Mutating a nanobody against a phage tail fiber

The target, a tail fiber protein from Kleczkowskavirus (possibly a single domain of it): MDIQGALFTNQNATGNGNAVSLLSGGQYIFDVAGTFGGTTVKLQRLASDKATWIDVGSDASFTAAGHVLVTLSAGQYRAVSTGGAPAGIYSSLRSAF

The starting binder, a nanobody of 116 residues: QVQLVESGGGLVQPGGRLRLSCAASGFSFIILSMQWYRQSPGTERELVAAINGVTGYTDYGDSVKGRFTISRDNAKTTVYLEMNSLKPEDTATYYCSAGDPSGQYWGRGTQVTVSS

The two are predicted to dock like this:
Amino acid sequence: MDIQGALFTNQNATGNGNAVSLLSGGQYIFDVAGTFGGTTVKLQRLASDKATWIDVGSDASFTAAGHVLVTLSAGQYRAVSTGGAPAGIYSSLRSAF
Amino acid sequence: QVQLVESGGGLVQPGGRLRLSCAASGFSFIILSMQWYRQSPGTERELVAAINGVTGYTDYGDSVKGRFTISRDNAKTTVYLEMNSLKPEDTATYYCSAGDPSGQYWGRGTQVTVSS
Repeated sequence: MDIQGALFTNQNATGNGNAVSLLSGGQYIFDVAGTFGGTTVKLQRLASDKATWIDVGSDASFTAAGHVLVTLSAGQYRAVSTGGAPAGIYSSLRSAF
Repeated sequence: QVQLVESGGGLVQPGGRLRLSCAASGFSFIILSMQWYRQSPGTERELVAAINGVTGYTDYGDSVKGRFTISRDNAKTTVYLEMNSLKPEDTATYYCSAGDPSGQYWGRGTQVTVSS
């Protein structure tokens, strides 16, 4: 069963969101909403060293509310907010199918 | 109907200080985030400082950290930028910006010039 979960829940500062585990590869929806306040929100994957978080790609990056279809492998993922003063940011990763 | 009006810009010598103000009016929702941006001719607009209007969390651009301070009044309708140790590279048009649930809004800007 694919795990879908919140990456940010009411985030009001820059920083790292909750890590979620995807048990299988496939297509997912990455979404971000809220007041960005100059922040950038990106989706990241935990690398094979289990310590480095790598940006998924330029399409999985937002400066305003939006969503995008992403093709992802199994692994651990998180959102990150960089810069600015975000207010009330919500973000999730869910199976597209 | 939403308005953001900047004031406090001007000409100042290097090492000087200025205080910018931004008065917000006409918002139908609580202002959730306020920011100062700046832009020099031929450059991209850059974030200088930001404040979360609910929690007070702040962030600063690297080039101004330690020299500039963003704050807001108790009524949360005015945001300030206190600028100390000003340098020629701080010369720019400074813009106030504010976000609420309905969108992001911008002021018309105020000029800051740091020169001998």

The site on the target is mostly loops: Asn12 to Thr14; Gly34, Thr35, Gly37 and Gly38; and Gly83 to Pro86, followed by Ala87 in a strand. Rich in glycine and alanine, it offers much backbone and no charged side chains. Numbering is sequential along each chain, without an antibody scheme.

All structures and outcomes here are computed, and none has been confirmed by experiment. Each trial mutates the working design, the best binder so far, and its mutations are carried forward only if it ranks better.

1. What comes of asparagine in place of Asp59 in CDR2, with arginine in place of Pro101 in CDR3? The variant ranks better and becomes the working design. Asn59 keeps the hydrogen bond to the backbone of the target's Gly84 but leaves Gly83. Pro101 grazed the target's Thr35, whereas Arg101 finds no lasting partner. Shedding a charge beside uncharged loops may help, but the contacts do not explain the gain.

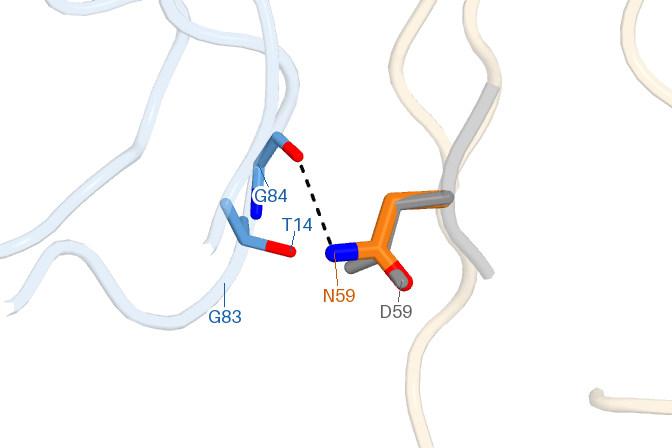
Asparagine in place of Asp59 near the target's Thr14, Gly83 and Gly84, with the old side chain gray, the new one orange and target residues blue. Only one of the repeated predictions is pictured each time, with dashes for its possible hydrogen bonds; some don't hold up in repeat predictions, and the text doesn't count them.

2. How does the binder fare with leucine in place of Ser33 in CDR1 and aspartate in place of Gly99 in CDR3? It ranks far worse, and no reliable complex is predicted. Ser33 hydrogen-bonded to the backbone of the target's Ala85, which a leucine side chain cannot do. Gly99 only brushed the target's Thr35, and aspartate adds bulk and charge there. Either could be responsible.

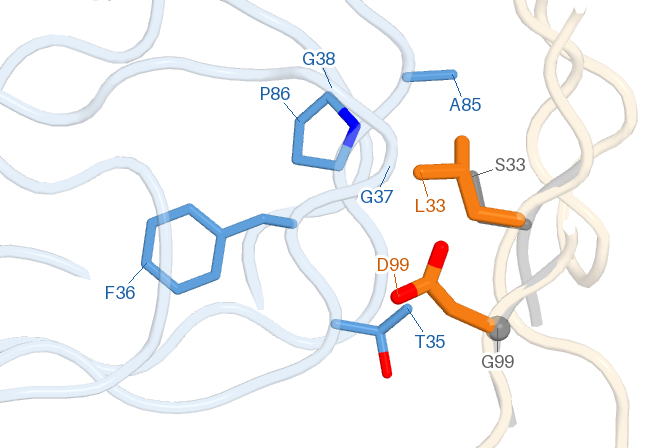
Leucine at 33 and aspartate at 99, laid onto the earlier pose near the target's Thr35, Gly37 and Ala85.

3. What about glutamine in place of Asn52 and serine in place of Thr55, both in CDR2? The pair is computed to be highly unfavorable, leaving the binder's placement uncertain. Asn52 hydrogen-bonded to the target's Asn12 and to the backbone of both Asn12 and Pro86, while Thr55 lightly touched Asn12. Glutamine has the same amide, but its extra carbon plausibly carries it past those partners.

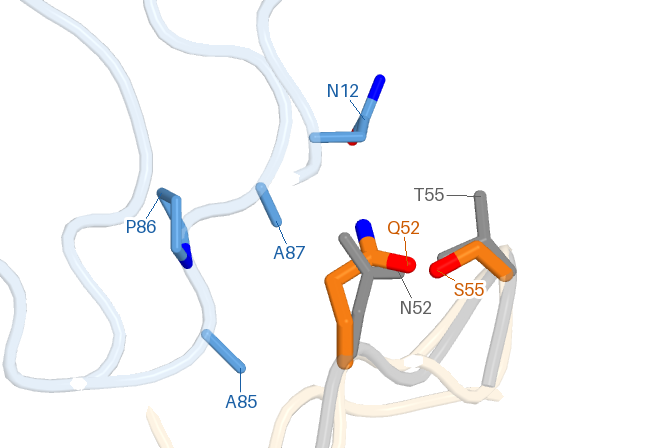
Glutamine at 52 and serine at 55, overlaid on the earlier pose beside the target's Asn12 and Pro86.

4. And aspartate in place of Ser33, with valine in place of Ile51 in CDR2? This ranks far worse, with no dependable docking. Ile51 had only marginal contact with the target's Ala85, so suspicion falls more on losing the hydrogen bond from Ser33 to that residue's backbone. Aspartate, unlike serine, normally cannot donate one, and its charge would sit poorly near backbone carbonyls.

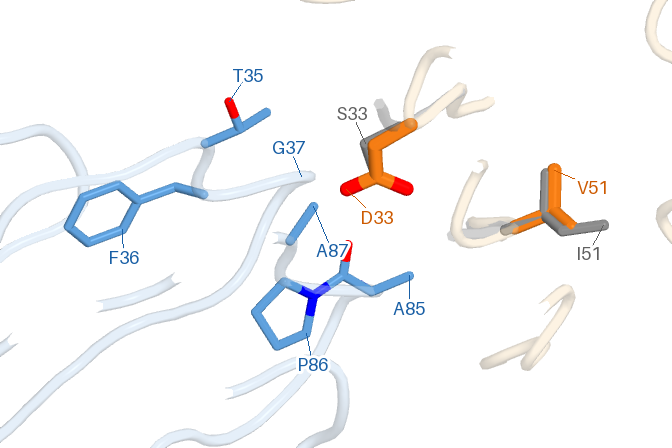
Aspartate at 33 and valine at 51, set on the earlier pose near the target's Ala85 and Pro86.

5. What follows from leucine in place of Gly53 and histidine in place of Asn59, both in CDR2? The design ranks better, and both mutations are kept. Position 53 has no regular target contact before or after. His59 gives up the hydrogen bond to the target's Gly84 and rests against both Gly83 and Gly84. A flat ring may suit this bare stretch of backbone, though Leu53 could also contribute by shaping the loop.

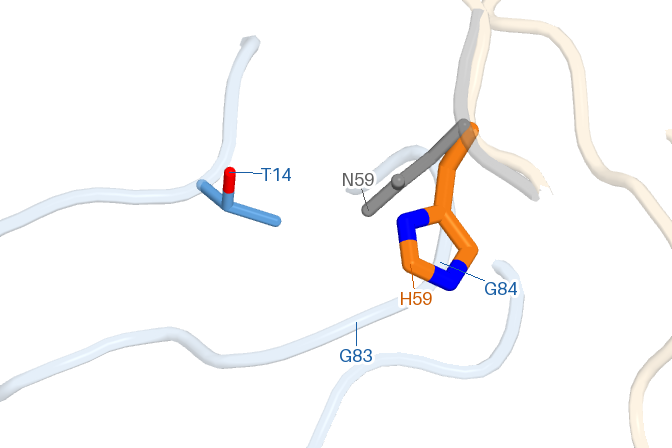
Histidine in place of Asn59, with the target's Thr14, Gly83 and Gly84.

6. How do methionine in place of Leu32 in CDR1 and leucine in place of Gly99 turn out? They are computed to be very unfavorable, and the complex cannot be placed with confidence. Leu32 lay against the target's Thr35, which Gly99 also skimmed. Methionine is a fairly mild exchange, so crowding by the new leucine seems the likelier cause.

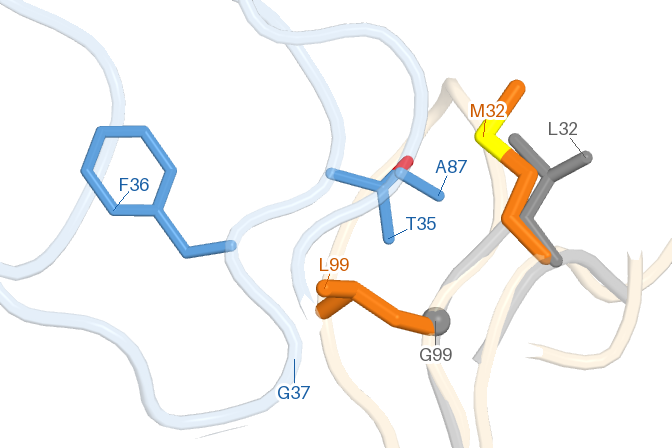
Methionine at 32 and leucine at 99, superimposed on the earlier pose near the target's Thr35 and Gly37.

7. What happens with aspartate in place of Asn52 and tryptophan in place of Tyr57 in CDR2? The result ranks far worse and has no trustworthy binding geometry. Aspartate matches asparagine's shape but lacks the donor group that probably served the backbone of the target's Pro86. Tyr57 covered the target's Ala13 and Ala85 and hydrogen-bonded to Thr14; tryptophan is larger and has no hydroxyl. Two polar links are disturbed at once.

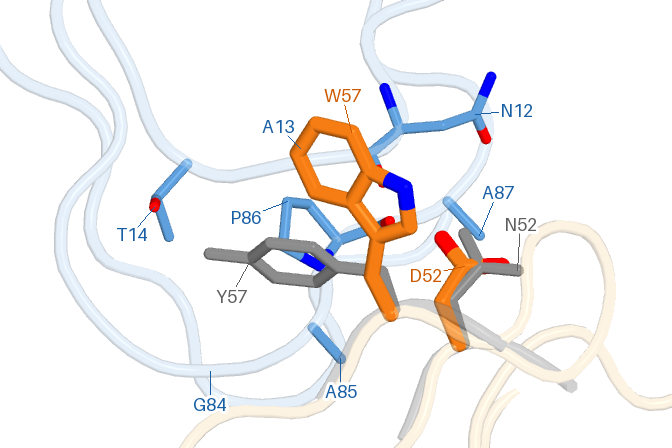
Aspartate at 52 and tryptophan at 57, laid onto the earlier pose by the target's Asn12, Thr14 and Pro86.

8. What of aspartate in place of Leu32, with serine in place of Gly99? This combination ranks better and is the new working design. Asp32 stays against the target's Thr35 and adds a hydrogen bond that leucine could not make. Ser99 lightly touches the target's Thr35 and Gly37. A backbone hydrogen bond to Thr35 also passes from the binder's Asp100 to its Arg101. Threonine's hydroxyl appears to reward polar neighbors, although the two mutations' shares are unknown.

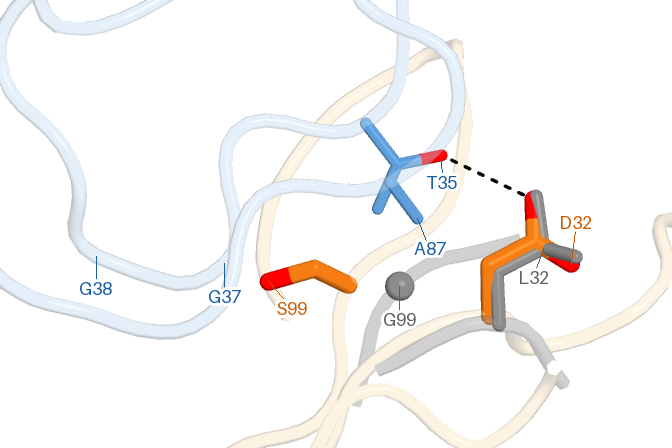
Aspartate at 32 and serine at 99, with the target's Thr35, Gly37 and Gly38.

9. What is the effect of isoleucine in place of Val54 in CDR2 and threonine in place of Gly103 in CDR3? The ranking is essentially unchanged, so neither is kept. Ile54 just reaches the target's Ala87, which valine did not, and position 103 remains without a regular partner. Both seem too peripheral to matter much.

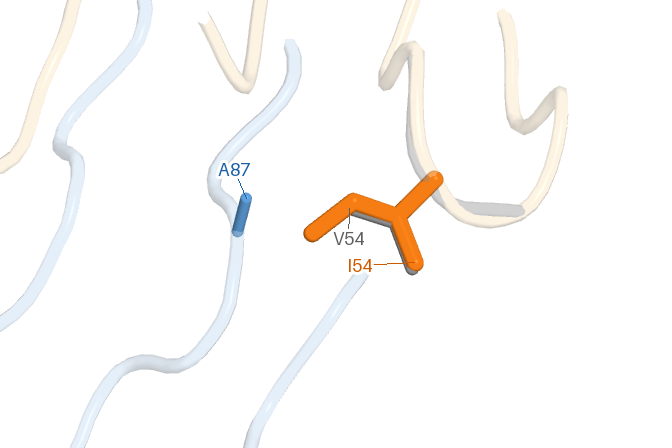
Isoleucine in place of Val54, near the target's Ala87.

10. How about threonine in place of Asn52 and histidine in place of Ser99? The variant ranks far worse, with no credible complex. Threonine is polar but probably too short to link the target's Asn12 and Pro86 as the amide did. Histidine, meanwhile, puts a ring where a small serine skimmed the target's Thr35 and Gly37.

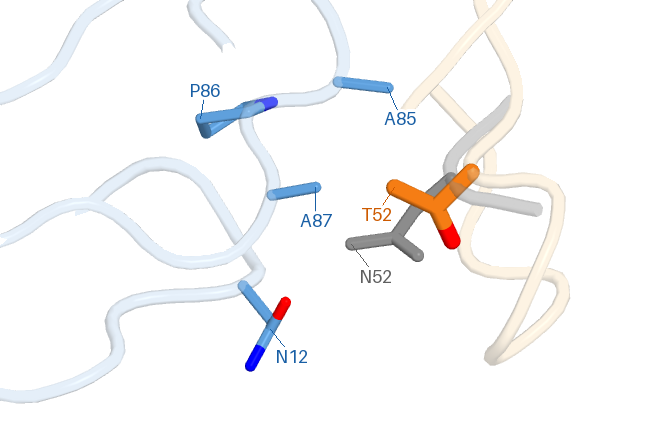
Threonine at 52, overlaid on the earlier pose near the target's Asn12 and Pro86.

11. And valine in place of Asn52, with asparagine in place of Ser99? These are computed to be strongly unfavorable, and the docking is unresolved. Valine's side chain can make none of the hydrogen bonds to the target's Asn12 and Pro86. Asparagine may also be too large beside the target's Thr35 and Gly37.

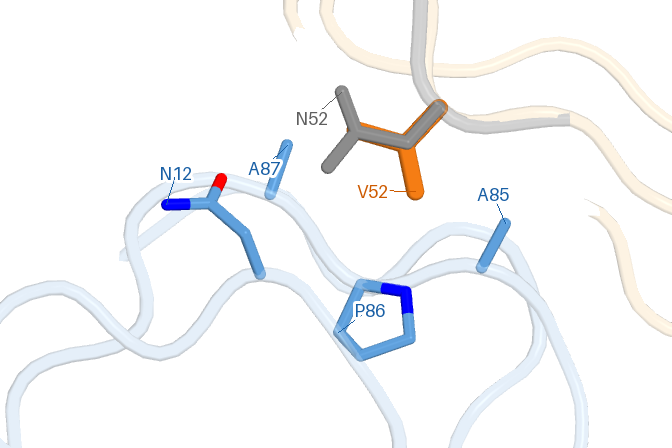
Valine at 52, set on the earlier pose beside the target's Asn12 and Pro86.

12. What do asparagine in place of Asp32 and arginine in place of Ser99 bring? The binder ranks far worse and has no well-defined position. Both original residues met the target's Thr35, Asp32 through a hydrogen bond. Neutral asparagine may accept that bond less well, and arginine brings a long, charged side chain to a spot with no acidic target partner.

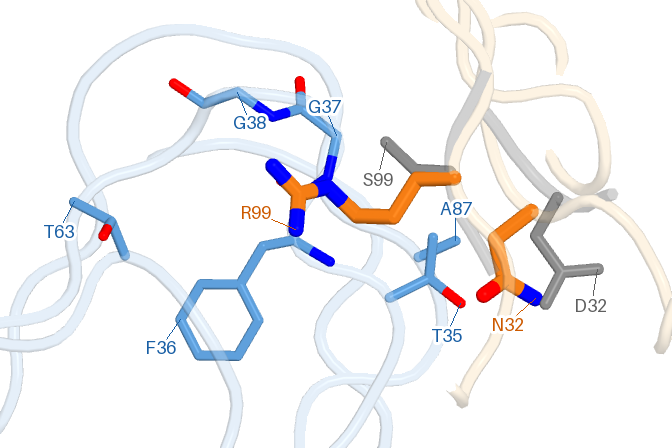
Asparagine at 32 and arginine at 99, laid onto the earlier pose near the target's Thr35, Gly37 and Gly38.

13. How does the design respond to isoleucine in place of Ala50 in CDR2 and isoleucine in place of Asn52? It ranks far worse, without a reliable model of the complex. Ala50 fitted against the target's Gly84 and Ala85, where a branched side chain may lack room. Ile52 also removes the amide that bonded to the target's Asn12 and Pro86.

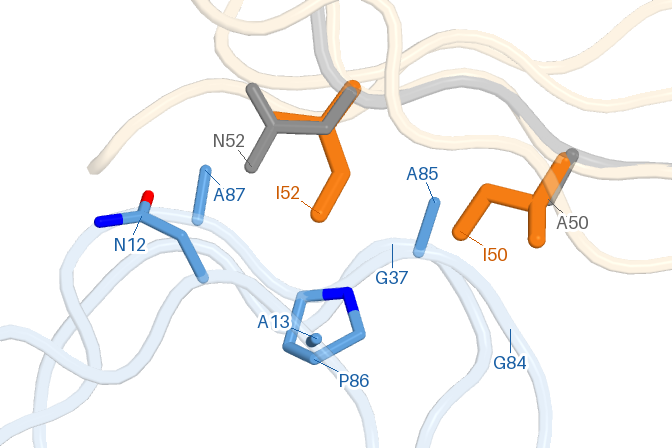
Isoleucines at 50 and 52, superimposed on the earlier pose by the target's Asn12, Gly84, Ala85 and Pro86.

14. What about tyrosine in place of Ala50 and glutamate in place of His59? The change is computed to be very unfavorable, and no convincing arrangement emerges. Both positions faced the target's Gly83 to Ala85 stretch. Tyrosine could push that loop away, while glutamate trades a flat ring for a negative charge with nothing to balance it.

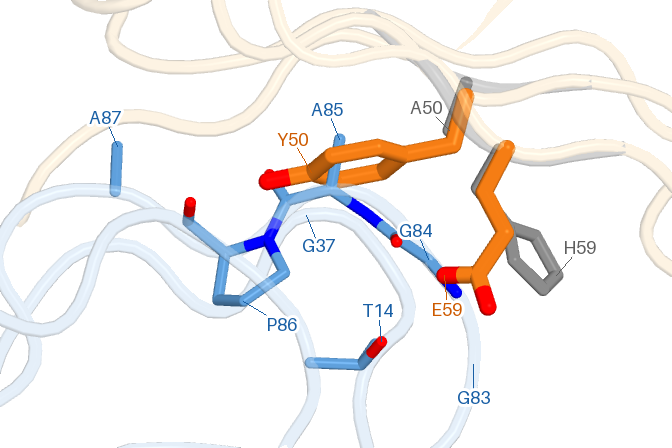
Tyrosine at 50 and glutamate at 59, overlaid on the earlier pose near the target's Gly83, Gly84 and Ala85.

15. What results from phenylalanine in place of Ile51 and asparagine in place of Gln104 in CDR3? The design ranks worse. Phe51 grazes the target's Ala85 much as isoleucine did, and the shorter Asn104 loses a faint contact with the target's Gly38. The binder's Asp32 gains contact with the target's Ala87. These small shifts do not clearly account for the decline.

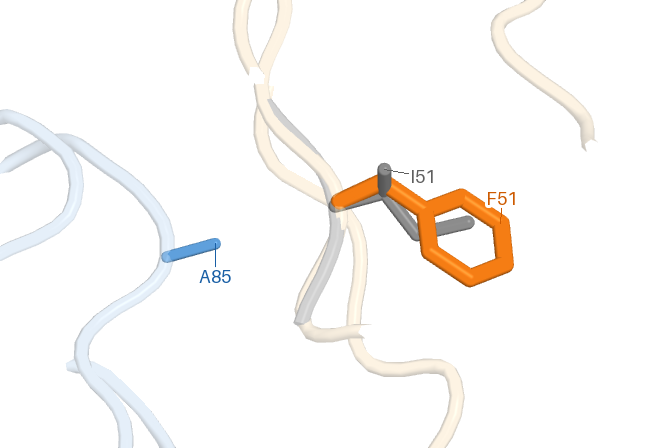
Phenylalanine in place of Ile51, beside the target's Ala85.

16. What happens given asparagine in place of Asp32 and glycine in place of Ser99? This ranks far worse. Asn32 loses the hydrogen bond to the target's Thr35 and only brushes Thr35 and Ala87. Gly99 no longer reaches the target's Gly37, and the backbone bond from the binder's Arg101 to Thr35 disappears. The loss of both bonds suggests that positions 32 and 99 together organize the hold on this threonine.

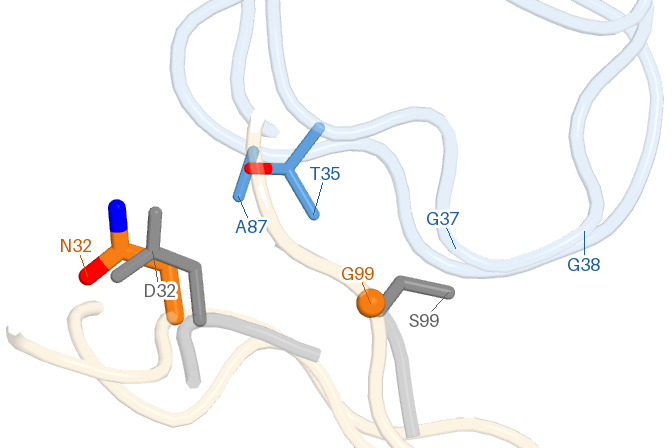
Asparagine at 32 and glycine at 99, with the target's Thr35, Gly37 and Ala87.

17. How do arginine in place of Ala50 and aspartate in place of Tyr57 fare? They are computed to be highly unfavorable, leaving the binding mode in doubt. Arginine is probably too large for alanine's niche against the target's Gly84 and Ala85. Aspartate lacks the ring that covered the target's Ala13 and Ala85, and likely the reach to bond with Thr14.

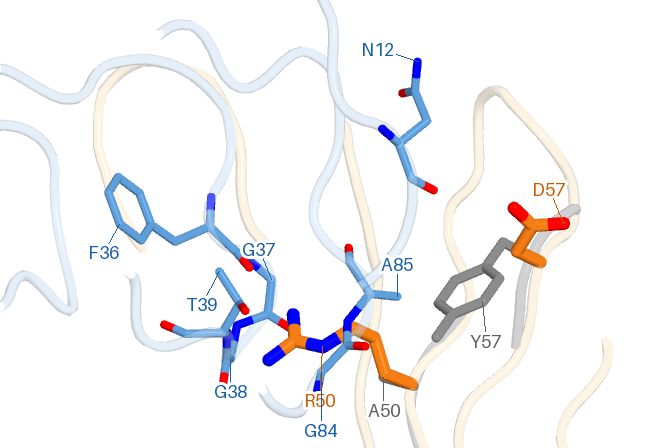
Arginine at 50 and aspartate at 57, set on the earlier pose near the target's Asn12, Gly84 and Ala85.

18. And isoleucine in place of Tyr57, with serine in place of His59? The variant ranks worse. Ile57 still meets the target's Ala13 but loses Ala85 and the hydrogen bond to Thr14, and the binder's Asn52 drops a bond to the target's Asn12. Ser59 exchanges histidine's contact across the target's Gly83 and Gly84 for a bond to the Gly84 backbone, apparently too little to make up for the two rings.

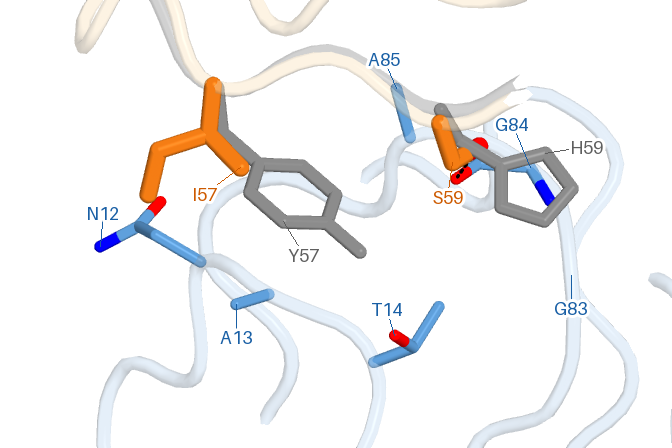
Isoleucine at 57 and serine at 59, with the target's Ala13, Thr14, Gly84 and Ala85.

19. What comes of serine in place of Ala50 and lysine in place of Arg101? The pair ranks worse. Ser50 keeps alanine's contacts with the target's Gly84 and Ala85 and adds a hydrogen bond to the Ala85 backbone. Lys101, like arginine, lies against the target's Gly34 and bonds to Thr35 through its own backbone. The contacts do not explain the drop, though burying a hydroxyl can cost more than its bond returns.

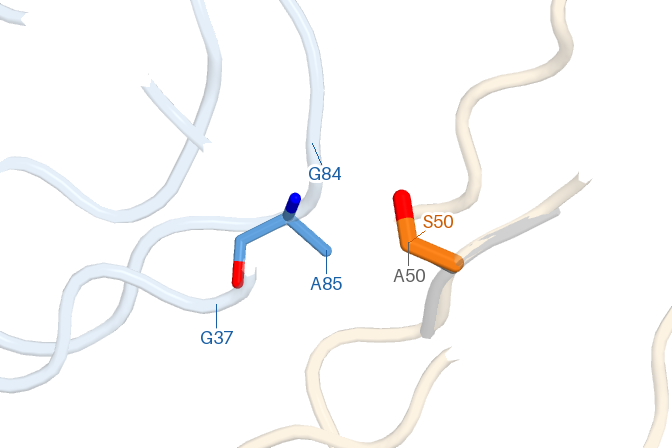
Serine in place of Ala50, near the target's Gly37, Gly84 and Ala85.

The best design overall is the one from trial 8, which ranks far better than the start and has a confidently predicted interface. It carries Asp32, Leu53, His59, Ser99 and Arg101: QVQLVESGGGLVQPGGRLRLSCAASGFSFIIDSMQWYRQSPGTERELVAAINLVTGYTHYGDSVKGRFTISRDNAKTTVYLEMNSLKPEDTATYYCSASDRSGQYWGRGTQVTVSS

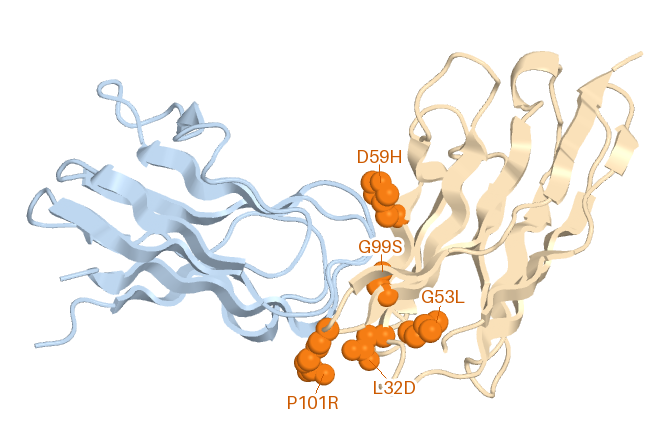
The whole final complex, target pale blue and binder pale orange, with side chains that differ from the start as orange spheres.

What does this target want from a binder? Mutations always came in pairs, so each preference is an inference. The predictions favor precise hydrogen bonds to the target's loops: the binder's Asn52 to Asn12 and Pro86, Ser33 to Ala85, and Tyr57 to Thr14, with the tyrosine ring covering Ala13 and Ala85. Around the target's Thr35, they favor aspartate at binder position 32, a small serine at 99 and a backbone bond from Arg101. Along the target's Gly83 to Ala85, they favor a compact alanine at binder position 50 and a flat histidine at 59. The binder's Gln35 and Thr55 add contact with the target's Gly37 and Asn12, respectively.

The predictions argue against replacing the binder's Asn52, Ser33 or Tyr57, even with close relatives where those were tried, and against anything larger than alanine at 50 or serine at 99. On this glycine-rich surface, close fit appears to count for more than added bulk, and an extra hydrogen bond does not guarantee a better ranking.